The target is a bacterial acyl carrier protein.

Target sequence: MKDIIKQTYMEVLEQTGAELLVPDLENDVILLESGLDSLGFAILVATLDEKLGFDPFTMMDRPFYPSTFGEFVDIYEKMNPNK

Starting antibody Fv, with heavy (HC) and light (LC) chains each numbered sequentially: VH: EVQLVESGGGLVQPGGSLRLSCAASGFTLNFRVMNWVRQAPGKGLEWVGEIIAVFPLVTTHYAESVKGRFTISRDDSKNSLYLQMNSLKTEDTAVYYCARLLFYLKDGKIHFNGFDPWGQGTTVTVSS VL: DIVMTQTPLSLSVTPGQPASISCKSSQSPPNKNLADYLNWVLQKPGQSPQRLIYESSKRSSGVPDRFSGSGSGTDFTLKISRVEAEDVGVYYCMQRVELPTFGQGTKLEIK

Predicted starting complex, target first:
Amino acid sequence: MKDIIKQTYMEVLEQTGAELLVPDLENDVILLESGLDSLGFAILVATLDEKLGFDPFTMMDRPFYPSTFGEFVDIYEKMNPNK
Amino acid sequence: EVQLVESGGGLVQPGGSLRLSCAASGFTLNFRVMNWVRQAPGKGLEWVGEIIAVFPLVTTHYAESVKGRFTISRDDSKNSLYLQMNSLKTEDTAVYYCARLLFYLKDGKIHFNGFDPWGQGTTVTVSS
Amino acid sequence: DIVMTQTPLSLSVTPGQPASISCKSSQSPPNKNLADYLNWVLQKPGQSPQRLIYESSKRSSGVPDRFSGSGSGTDFTLKISRVEAEDVGVYYCMQRVELPTFGQGTKLEIK
Repeated sequence: MKDIIKQTYMEVLEQTGAELLVPDLENDVILLESGLDSLGFAILVATLDEKLGFDPFTMMDRPFYPSTFGEFVDIYEKMNPNK
Repeated sequence: EVQLVESGGGLVQPGGSLRLSCAASGFTLNFRVMNWVRQAPGKGLEWVGEIIAVFPLVTTHYAESVKGRFTISRDDSKNSLYLQMNSLKTEDTAVYYCARLLFYLKDGKIHFNGFDPWGQGTTVTVSS
Repeated sequence: DIVMTQTPLSLSVTPGQPASISCKSSQSPPNKNLADYLNWVLQKPGQSPQRLIYESSKRSSGVPDRFSGSGSGTDFTLKISRVEAEDVGVYYCMQRVELPTFGQGTKLEIK
């Protein structure tokens, strides 16, 4: 799960002309300080839905806003219907 | 089922204000690009603006004809999009639609696949 | 802003006959292929707009194969091989290579 999210994140950075603002996407990296802007994150979530076949944020009972990369990955792992 | 339902249209005098609502169901507005599009009586479609909200970041863009007068916002707890319209003019008379932008990245490029779904529309009439 | 120009603005077609609608862009962005961002939208009488064609040539789900889109550069075409009564409405081209702009619309009527 983490590897496909990292790979997709880096693809979105490249296609939006953004740069990674941290040495690597570690679990403690603050998402909103990592490189992607709001459009970049929207494209990331939409692209992961296409690749993985689910959107965890739609599956939740209430809005959740991950602060770190690790929290973002954890939501995909917890909500994965294929686990 | 994915749906959008607009409301809040009505009759308002020039210089007045009105707030439109767009309720989404079947998907969450977080991480989405949502749009307002309008259609004056007997005229074509005109894009009004968009909102990209990845809480707490909010990015909005507007057509030049409404910039400074209209504000798009959203409330994730109600899964709803809003269009606040101020300083209304007679040329703002239209049916107002909300729509979701579809997109994804594939084969090394970003695909913007148009608007789907569209709401049913809500009518705004600006008249003396 | 990219201006999208449609021709004709109105069509009256006998059922079973073909129809063709042209959409021209005022410019082509230097680092992007407009065909990847070109959409056709249909608004049937009394209904909301609906997506018909995306990426200039790909049909949306449920759209009959009598509809086809083509084009490159700044010139795009929507064709209906055999017009049916249910095809009545206004057809718009739209680009989203930058902020969205629509063509003026082409009204299709049955003769």

All structures and binding outcomes here are computational estimates, and none has been measured.

## LC 97

What does replacing LC valine 97 to leucine do?

It is predicted to make little difference, so the starting design stays. Neither side chain at this CDR-L3 position holds a steady contact with the target.

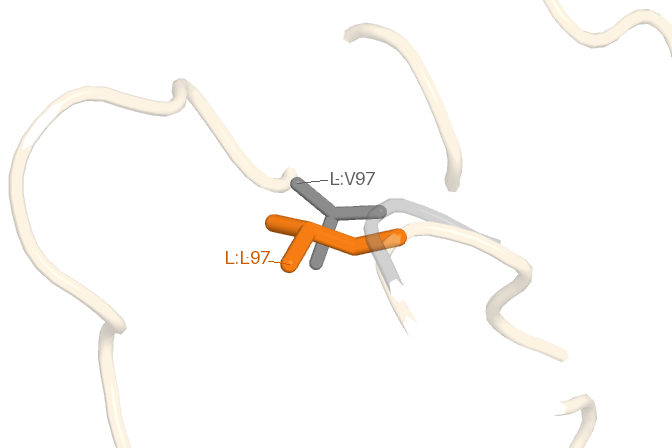
LC valine 97 to leucine, old side chain gray and new orange, with no target residue (blue elsewhere) close enough to draw. Each close-up shows one of several predicted models, with close polar atoms joined by dashes; the text counts only contacts that most of the models share.

## HC 55, 103 and 104

How do HC phenylalanine 55, phenylalanine 103 and tyrosine 104, each to leucine, fare together?

They are predicted to be helpful and are carried forward. In CDR-H3, HC Leu104 rests against target Ala46, Thr47 and Glu50, where tyrosine only grazed Thr47. HC Leu103 keeps target Ile43 and trades Ala42 and Ala46 for Leu39, while HC Leu55 in CDR-H2 keeps target Tyr65. Leucines may fit this helical surface better than rings, though no replacement is isolated.

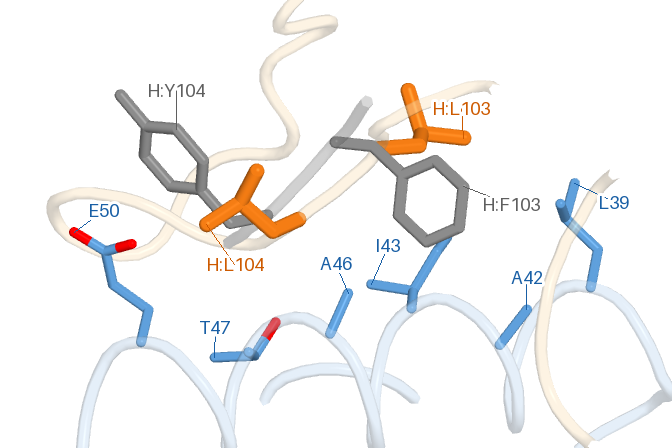
HC phenylalanine 103 and tyrosine 104 to leucine, with target Leu39, Ile43, Ala46, Thr47 and Glu50.

## HC 26, 27 and 105

What about HC glycine 26 to arginine, phenylalanine 27 to isoleucine and leucine 105 to aspartate?

This combination is predicted to be very harmful and is dropped. The antibody shifts, and both CDR-H1 positions lose their faint touch on target Thr58. HC 105 gives up target Glu11, Val12, Gln15 and Thr47, including a backbone hydrogen bond to Thr47. A negative charge plausibly suits this partly nonpolar patch poorly.

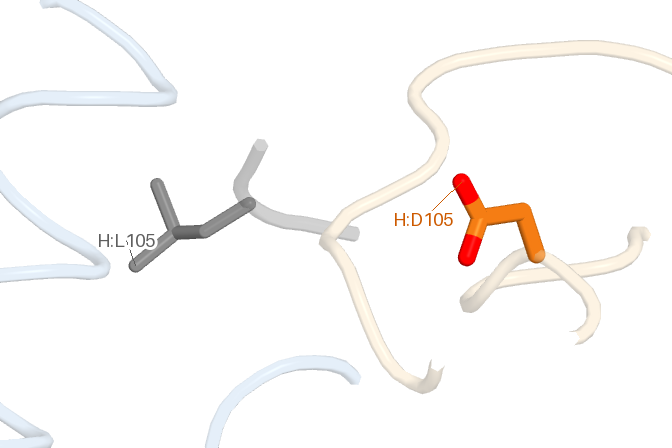
HC leucine 105 to aspartate, with the old binder overlaid on the new pose.

## HC 103 and LC 38

What follows from HC leucine 103 to valine with LC leucine 38 to valine?

The pair is predicted to be helpful, giving the best design so far. HC Val103 keeps target Ile43 but releases Leu39. LC 38 has no steady target contact either way, yet LC Asn33, also in CDR-L1, gains a hydrogen bond to target Gln15. Either smaller side chain might let the loops settle differently.

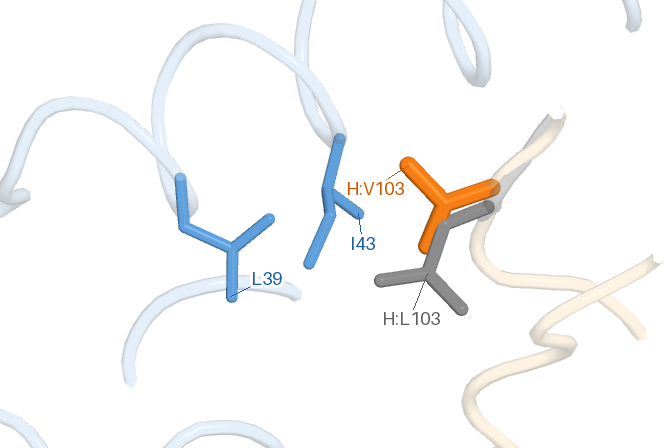
HC leucine 103 to valine, with target Leu39 and Ile43.

## LC 97 revisited

How does LC valine 97 to leucine behave in this new setting?

Again it is predicted to be harmless, without benefit, and is left out. The position still makes no lasting target contact.

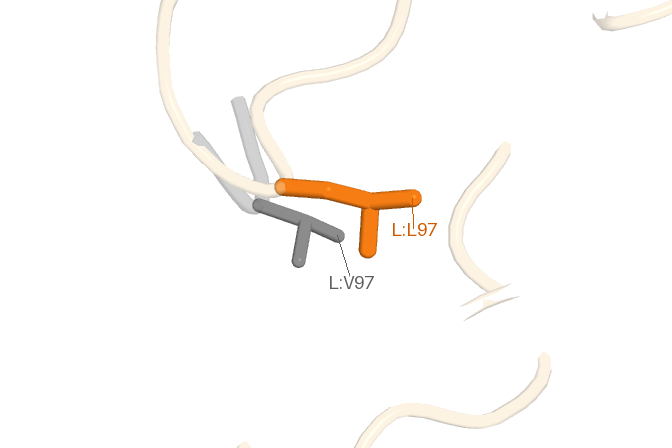
LC valine 97 to leucine, with no target residue in range.

## HC 26

What is the effect of HC glycine 26 to tyrosine?

The prediction is neutral, so glycine stays. Despite its bulk, the ring only grazes target Thr58, as glycine does.

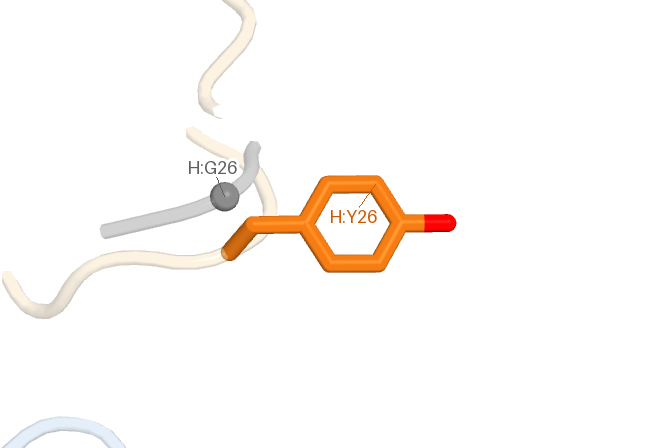
HC glycine 26 to tyrosine, with no target residue in range.

## HC 52, HC 105 and LC 33

How does a candidate fare with HC isoleucine 52 to phenylalanine, HC leucine 105 to valine and LC asparagine 33 to serine?

These replacements are predicted to be very harmful and are discarded. HC Phe52 still meets target Ser38 and Leu39, but HC Thr59 loses its hydrogen bond to Ser38, perhaps through crowding by the ring. HC Val105 loses packing against target Glu11 and Thr47, and LC Ser33 keeps only the hydrogen bond to target Gln15.

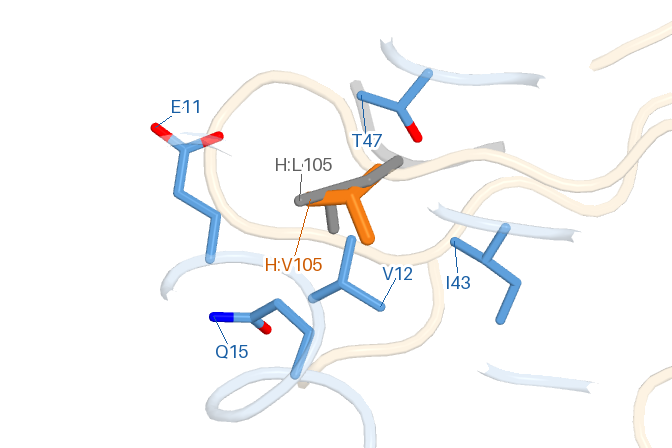
HC leucine 105 to valine, with target Glu11, Val12, Gln15, Ile43 and Thr47.

## HC 104, HC 111 and LC 30

What comes of HC leucine 104 to threonine, HC histidine 111 to asparagine and LC proline 30 to leucine?

Predicted to be harmful, they are not kept. HC Leu104 lies against target Ala46 and Glu50, whereas the shorter threonine only skims the helix. That is the likeliest cause, since the other positions lack steady target contacts.

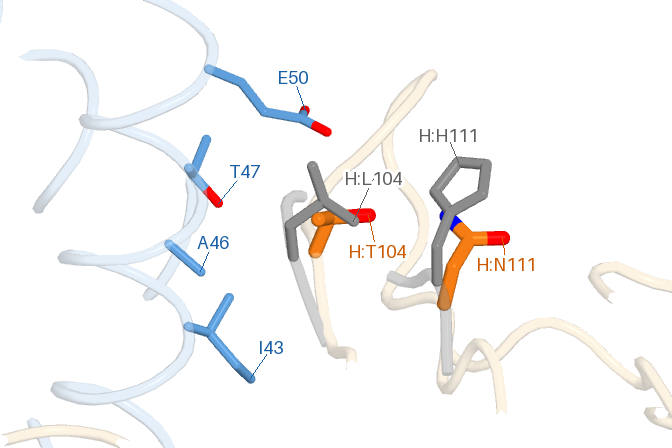
HC leucine 104 to threonine and histidine 111 to asparagine, with target Ile43, Ala46, Thr47 and Glu50.

## HC 105

What does HC leucine 105 to isoleucine do?

It is predicted to be harmless but no improvement, so leucine remains. Isoleucine trades packing against target Glu11 and Thr47 for Ile43, keeping Val12, Gln15 and the backbone bond to Thr47. Similar nonpolar bulk seems sufficient.

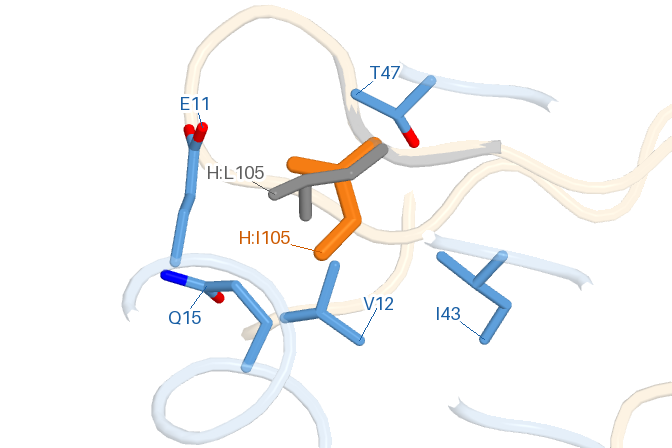
HC leucine 105 to isoleucine, with target Glu11, Val12, Gln15, Ile43 and Thr47.

## HC 105 revisited

And HC leucine 105 to valine on its own?

This too is predicted to be neutral and is not adopted. Valine makes the same contacts as isoleucine. The earlier large loss involving it therefore probably comes from HC Phe52, LC Ser33 or the combination.

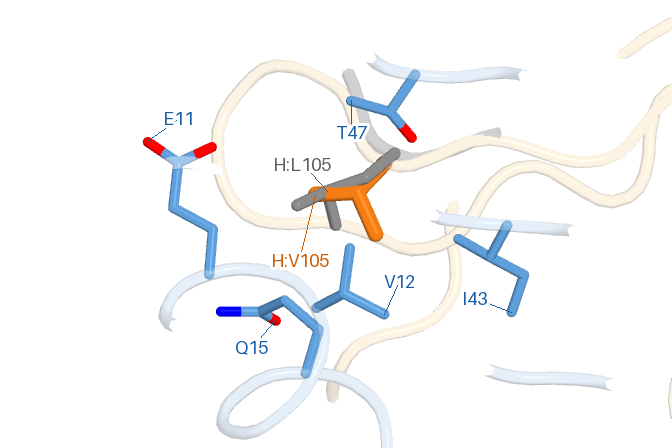
HC leucine 105 to valine, with target Glu11, Val12, Gln15, Ile43 and Thr47.

## HC 55, 103 and 104 revisited

What happens with HC leucine 55 to phenylalanine, valine 103 to phenylalanine and leucine 104 to tyrosine?

Restoring these starting residues is predicted to be harmful, and the best design so far stands. HC Phe55 keeps target Tyr65 and HC Phe103 adds target Ala42, but HC Tyr104 loses target Glu50 and only brushes Ala46 and Thr47. Tyrosine again appears to sit poorly against this helix.

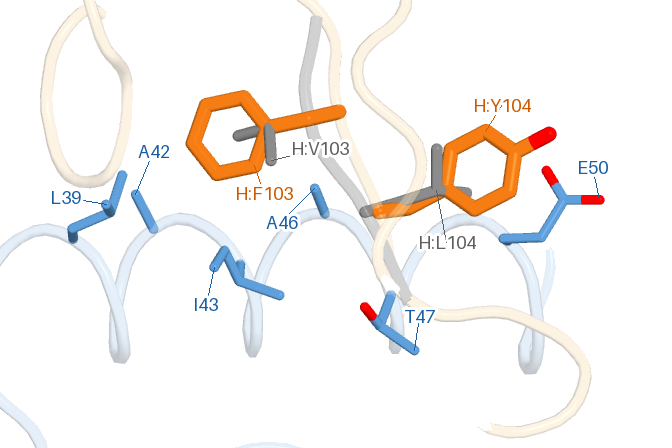
HC valine 103 to phenylalanine and leucine 104 to tyrosine, with target Ala42, Ile43, Ala46, Thr47 and Glu50.

## HC 28, 103 and 106

How about HC threonine 28 to asparagine, valine 103 to proline and lysine 106 to arginine?

The set is predicted to be harmful and is dropped. HC Asn28 adds a hydrogen bond to target Phe57's backbone, HC Pro103 keeps target Ile43, and HC Arg106 preserves the salt bridge to target Glu50. These contacts do not explain the loss, though LC Asn33 leaves target Gln15 and proline may strain CDR-H3.

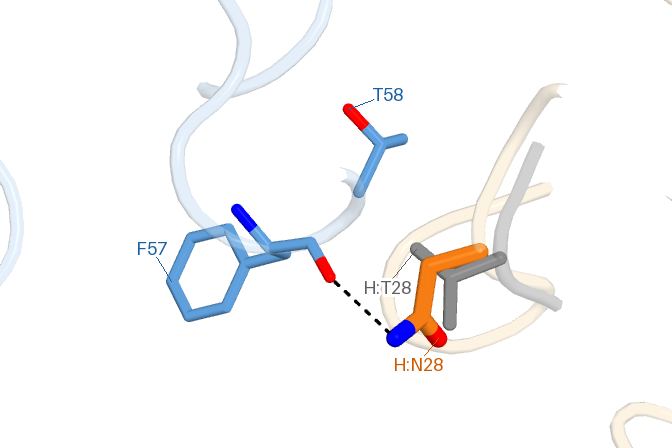
HC threonine 28 to asparagine, with target Phe57 and Thr58.

## HC 56

What does HC proline 56 to aspartate bring?

This single replacement is predicted to be helpful and is carried forward. The position's contact moves from target Leu32 to Tyr65. HC Leu55 now also reaches target Leu32 and Pro66, and framework HC Arg74 hydrogen-bonds to target Tyr65. Removing proline's rigid ring may let CDR-H2 fit these target loops better.

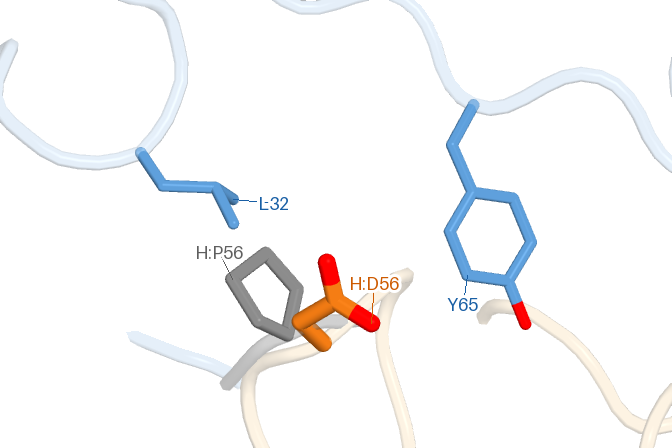
HC proline 56 to aspartate, with target Leu32 and Tyr65.

## HC 58 and 111

What about HC valine 58 to isoleucine with histidine 111 to asparagine?

Together they are predicted to change little, and neither is kept. Neither position steadily engages the target, before or after.

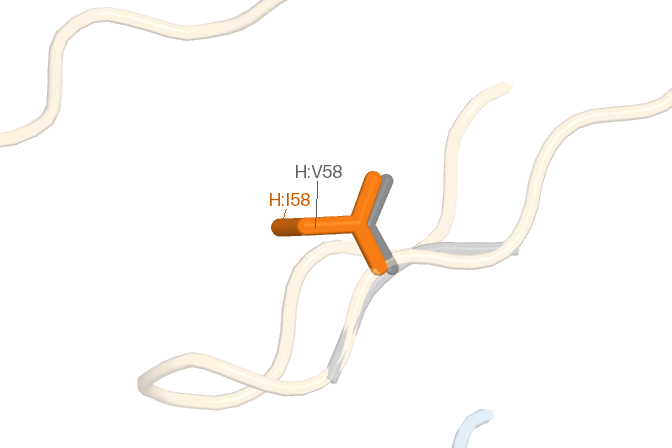
HC valine 58 to isoleucine, with no target residue in range.

## HC 55 and LC 60

How does a candidate with HC leucine 55 to phenylalanine and LC serine 60 to aspartate compare?

The pair is predicted to be harmful and is set aside. HC Phe55 adds target Leu31 and Phe57 to leucine's contacts, while LC 60 in CDR-L2 has no steady contact either way. The contacts leave the loss unexplained, and touching more residues need not mean fitting better.

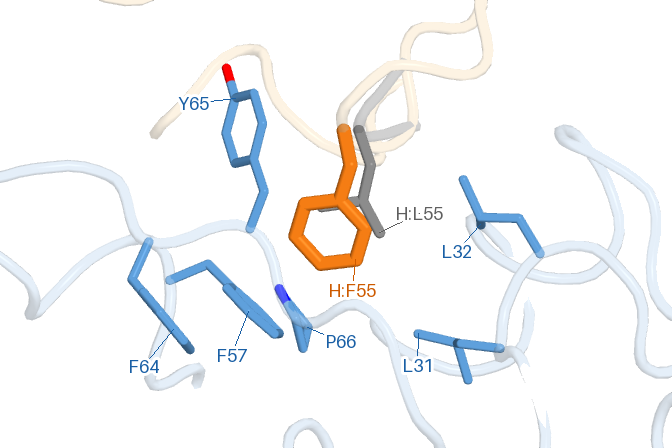
HC leucine 55 to phenylalanine, with target Leu31, Leu32, Phe57, Tyr65 and Pro66.

## HC 28, 56 and 104

What results from HC threonine 28 to isoleucine, aspartate 56 to glycine and leucine 104 to arginine?

They are predicted to be harmful and are not kept. HC Arg104 gains a salt bridge to target Glu50, but HC Ile28 loses a backbone hydrogen bond to target Thr58. HC Gly56 scarcely reaches target Tyr65, which also loses its bond to HC Arg74. These losses may outweigh the new charge pair.

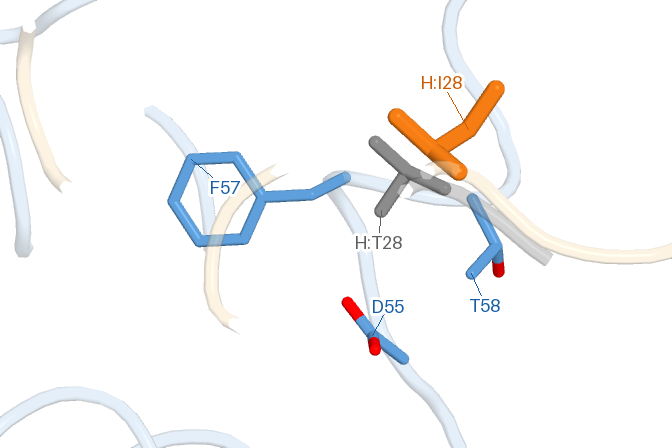
HC threonine 28 to isoleucine, with target Asp55, Phe57 and Thr58.

## What do the predictions favor?

The best design overall carries HC Leu55, Asp56, Val103 and Leu104 with LC Val38, and is predicted to bind far better than the start, with a confidently modelled interface.

Final sequence: VH: EVQLVESGGGLVQPGGSLRLSCAASGFTLNFRVMNWVRQAPGKGLEWVGEIIAVLDLVTTHYAESVKGRFTISRDDSKNSLYLQMNSLKTEDTAVYYCARLLVLLKDGKIHFNGFDPWGQGTTVTVSS VL: DIVMTQTPLSLSVTPGQPASISCKSSQSPPNKNLADYVNWVLQKPGQSPQRLIYESSKRSSGVPDRFSGSGSGTDFTLKISRVEAEDVGVYYCMQRVELPTFGQGTKLEIK

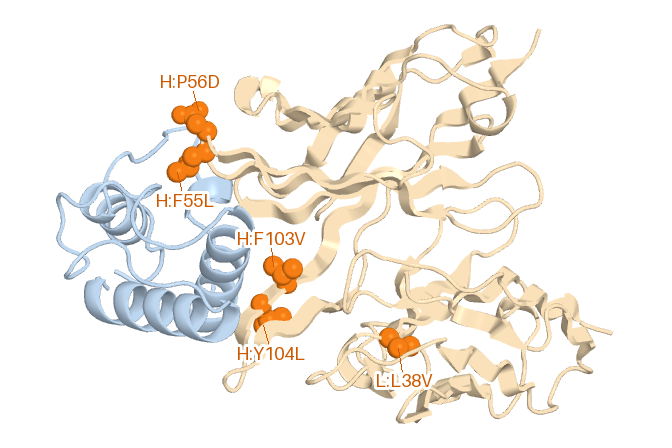
The final complex, target pale blue and binder pale orange, with side chains that differ from the start as orange spheres.

The predictions favor an interface carried by the HC. Against the target's helices, they prefer aliphatic CDR-H3 side chains: valine at HC 103, leucine at 104, and leucine, isoleucine or valine at 105. Around target Tyr65, they favor HC Leu55 and Asp56, supported by hydrogen bonds from HC Arg74 and Asp76. Only Asp56's benefit is shown in isolation.

Among unchanged residues, aromatic HC Phe31 covers target Phe41, Val45, Phe57 and Phe72, and positive HC Arg32 pairs with target Asp55. HC Ile52 and Val54 lie against target Ser38, while HC Thr28 and Thr59 hydrogen-bond to target Thr58 and Ser38 respectively.

Combined replacements suggest avoiding aromatic rings at HC 52, 55, 103 and 104, a short polar residue at 104, and a negative charge at 105. Replacements made only at positions with little or no target contact are predicted to change little.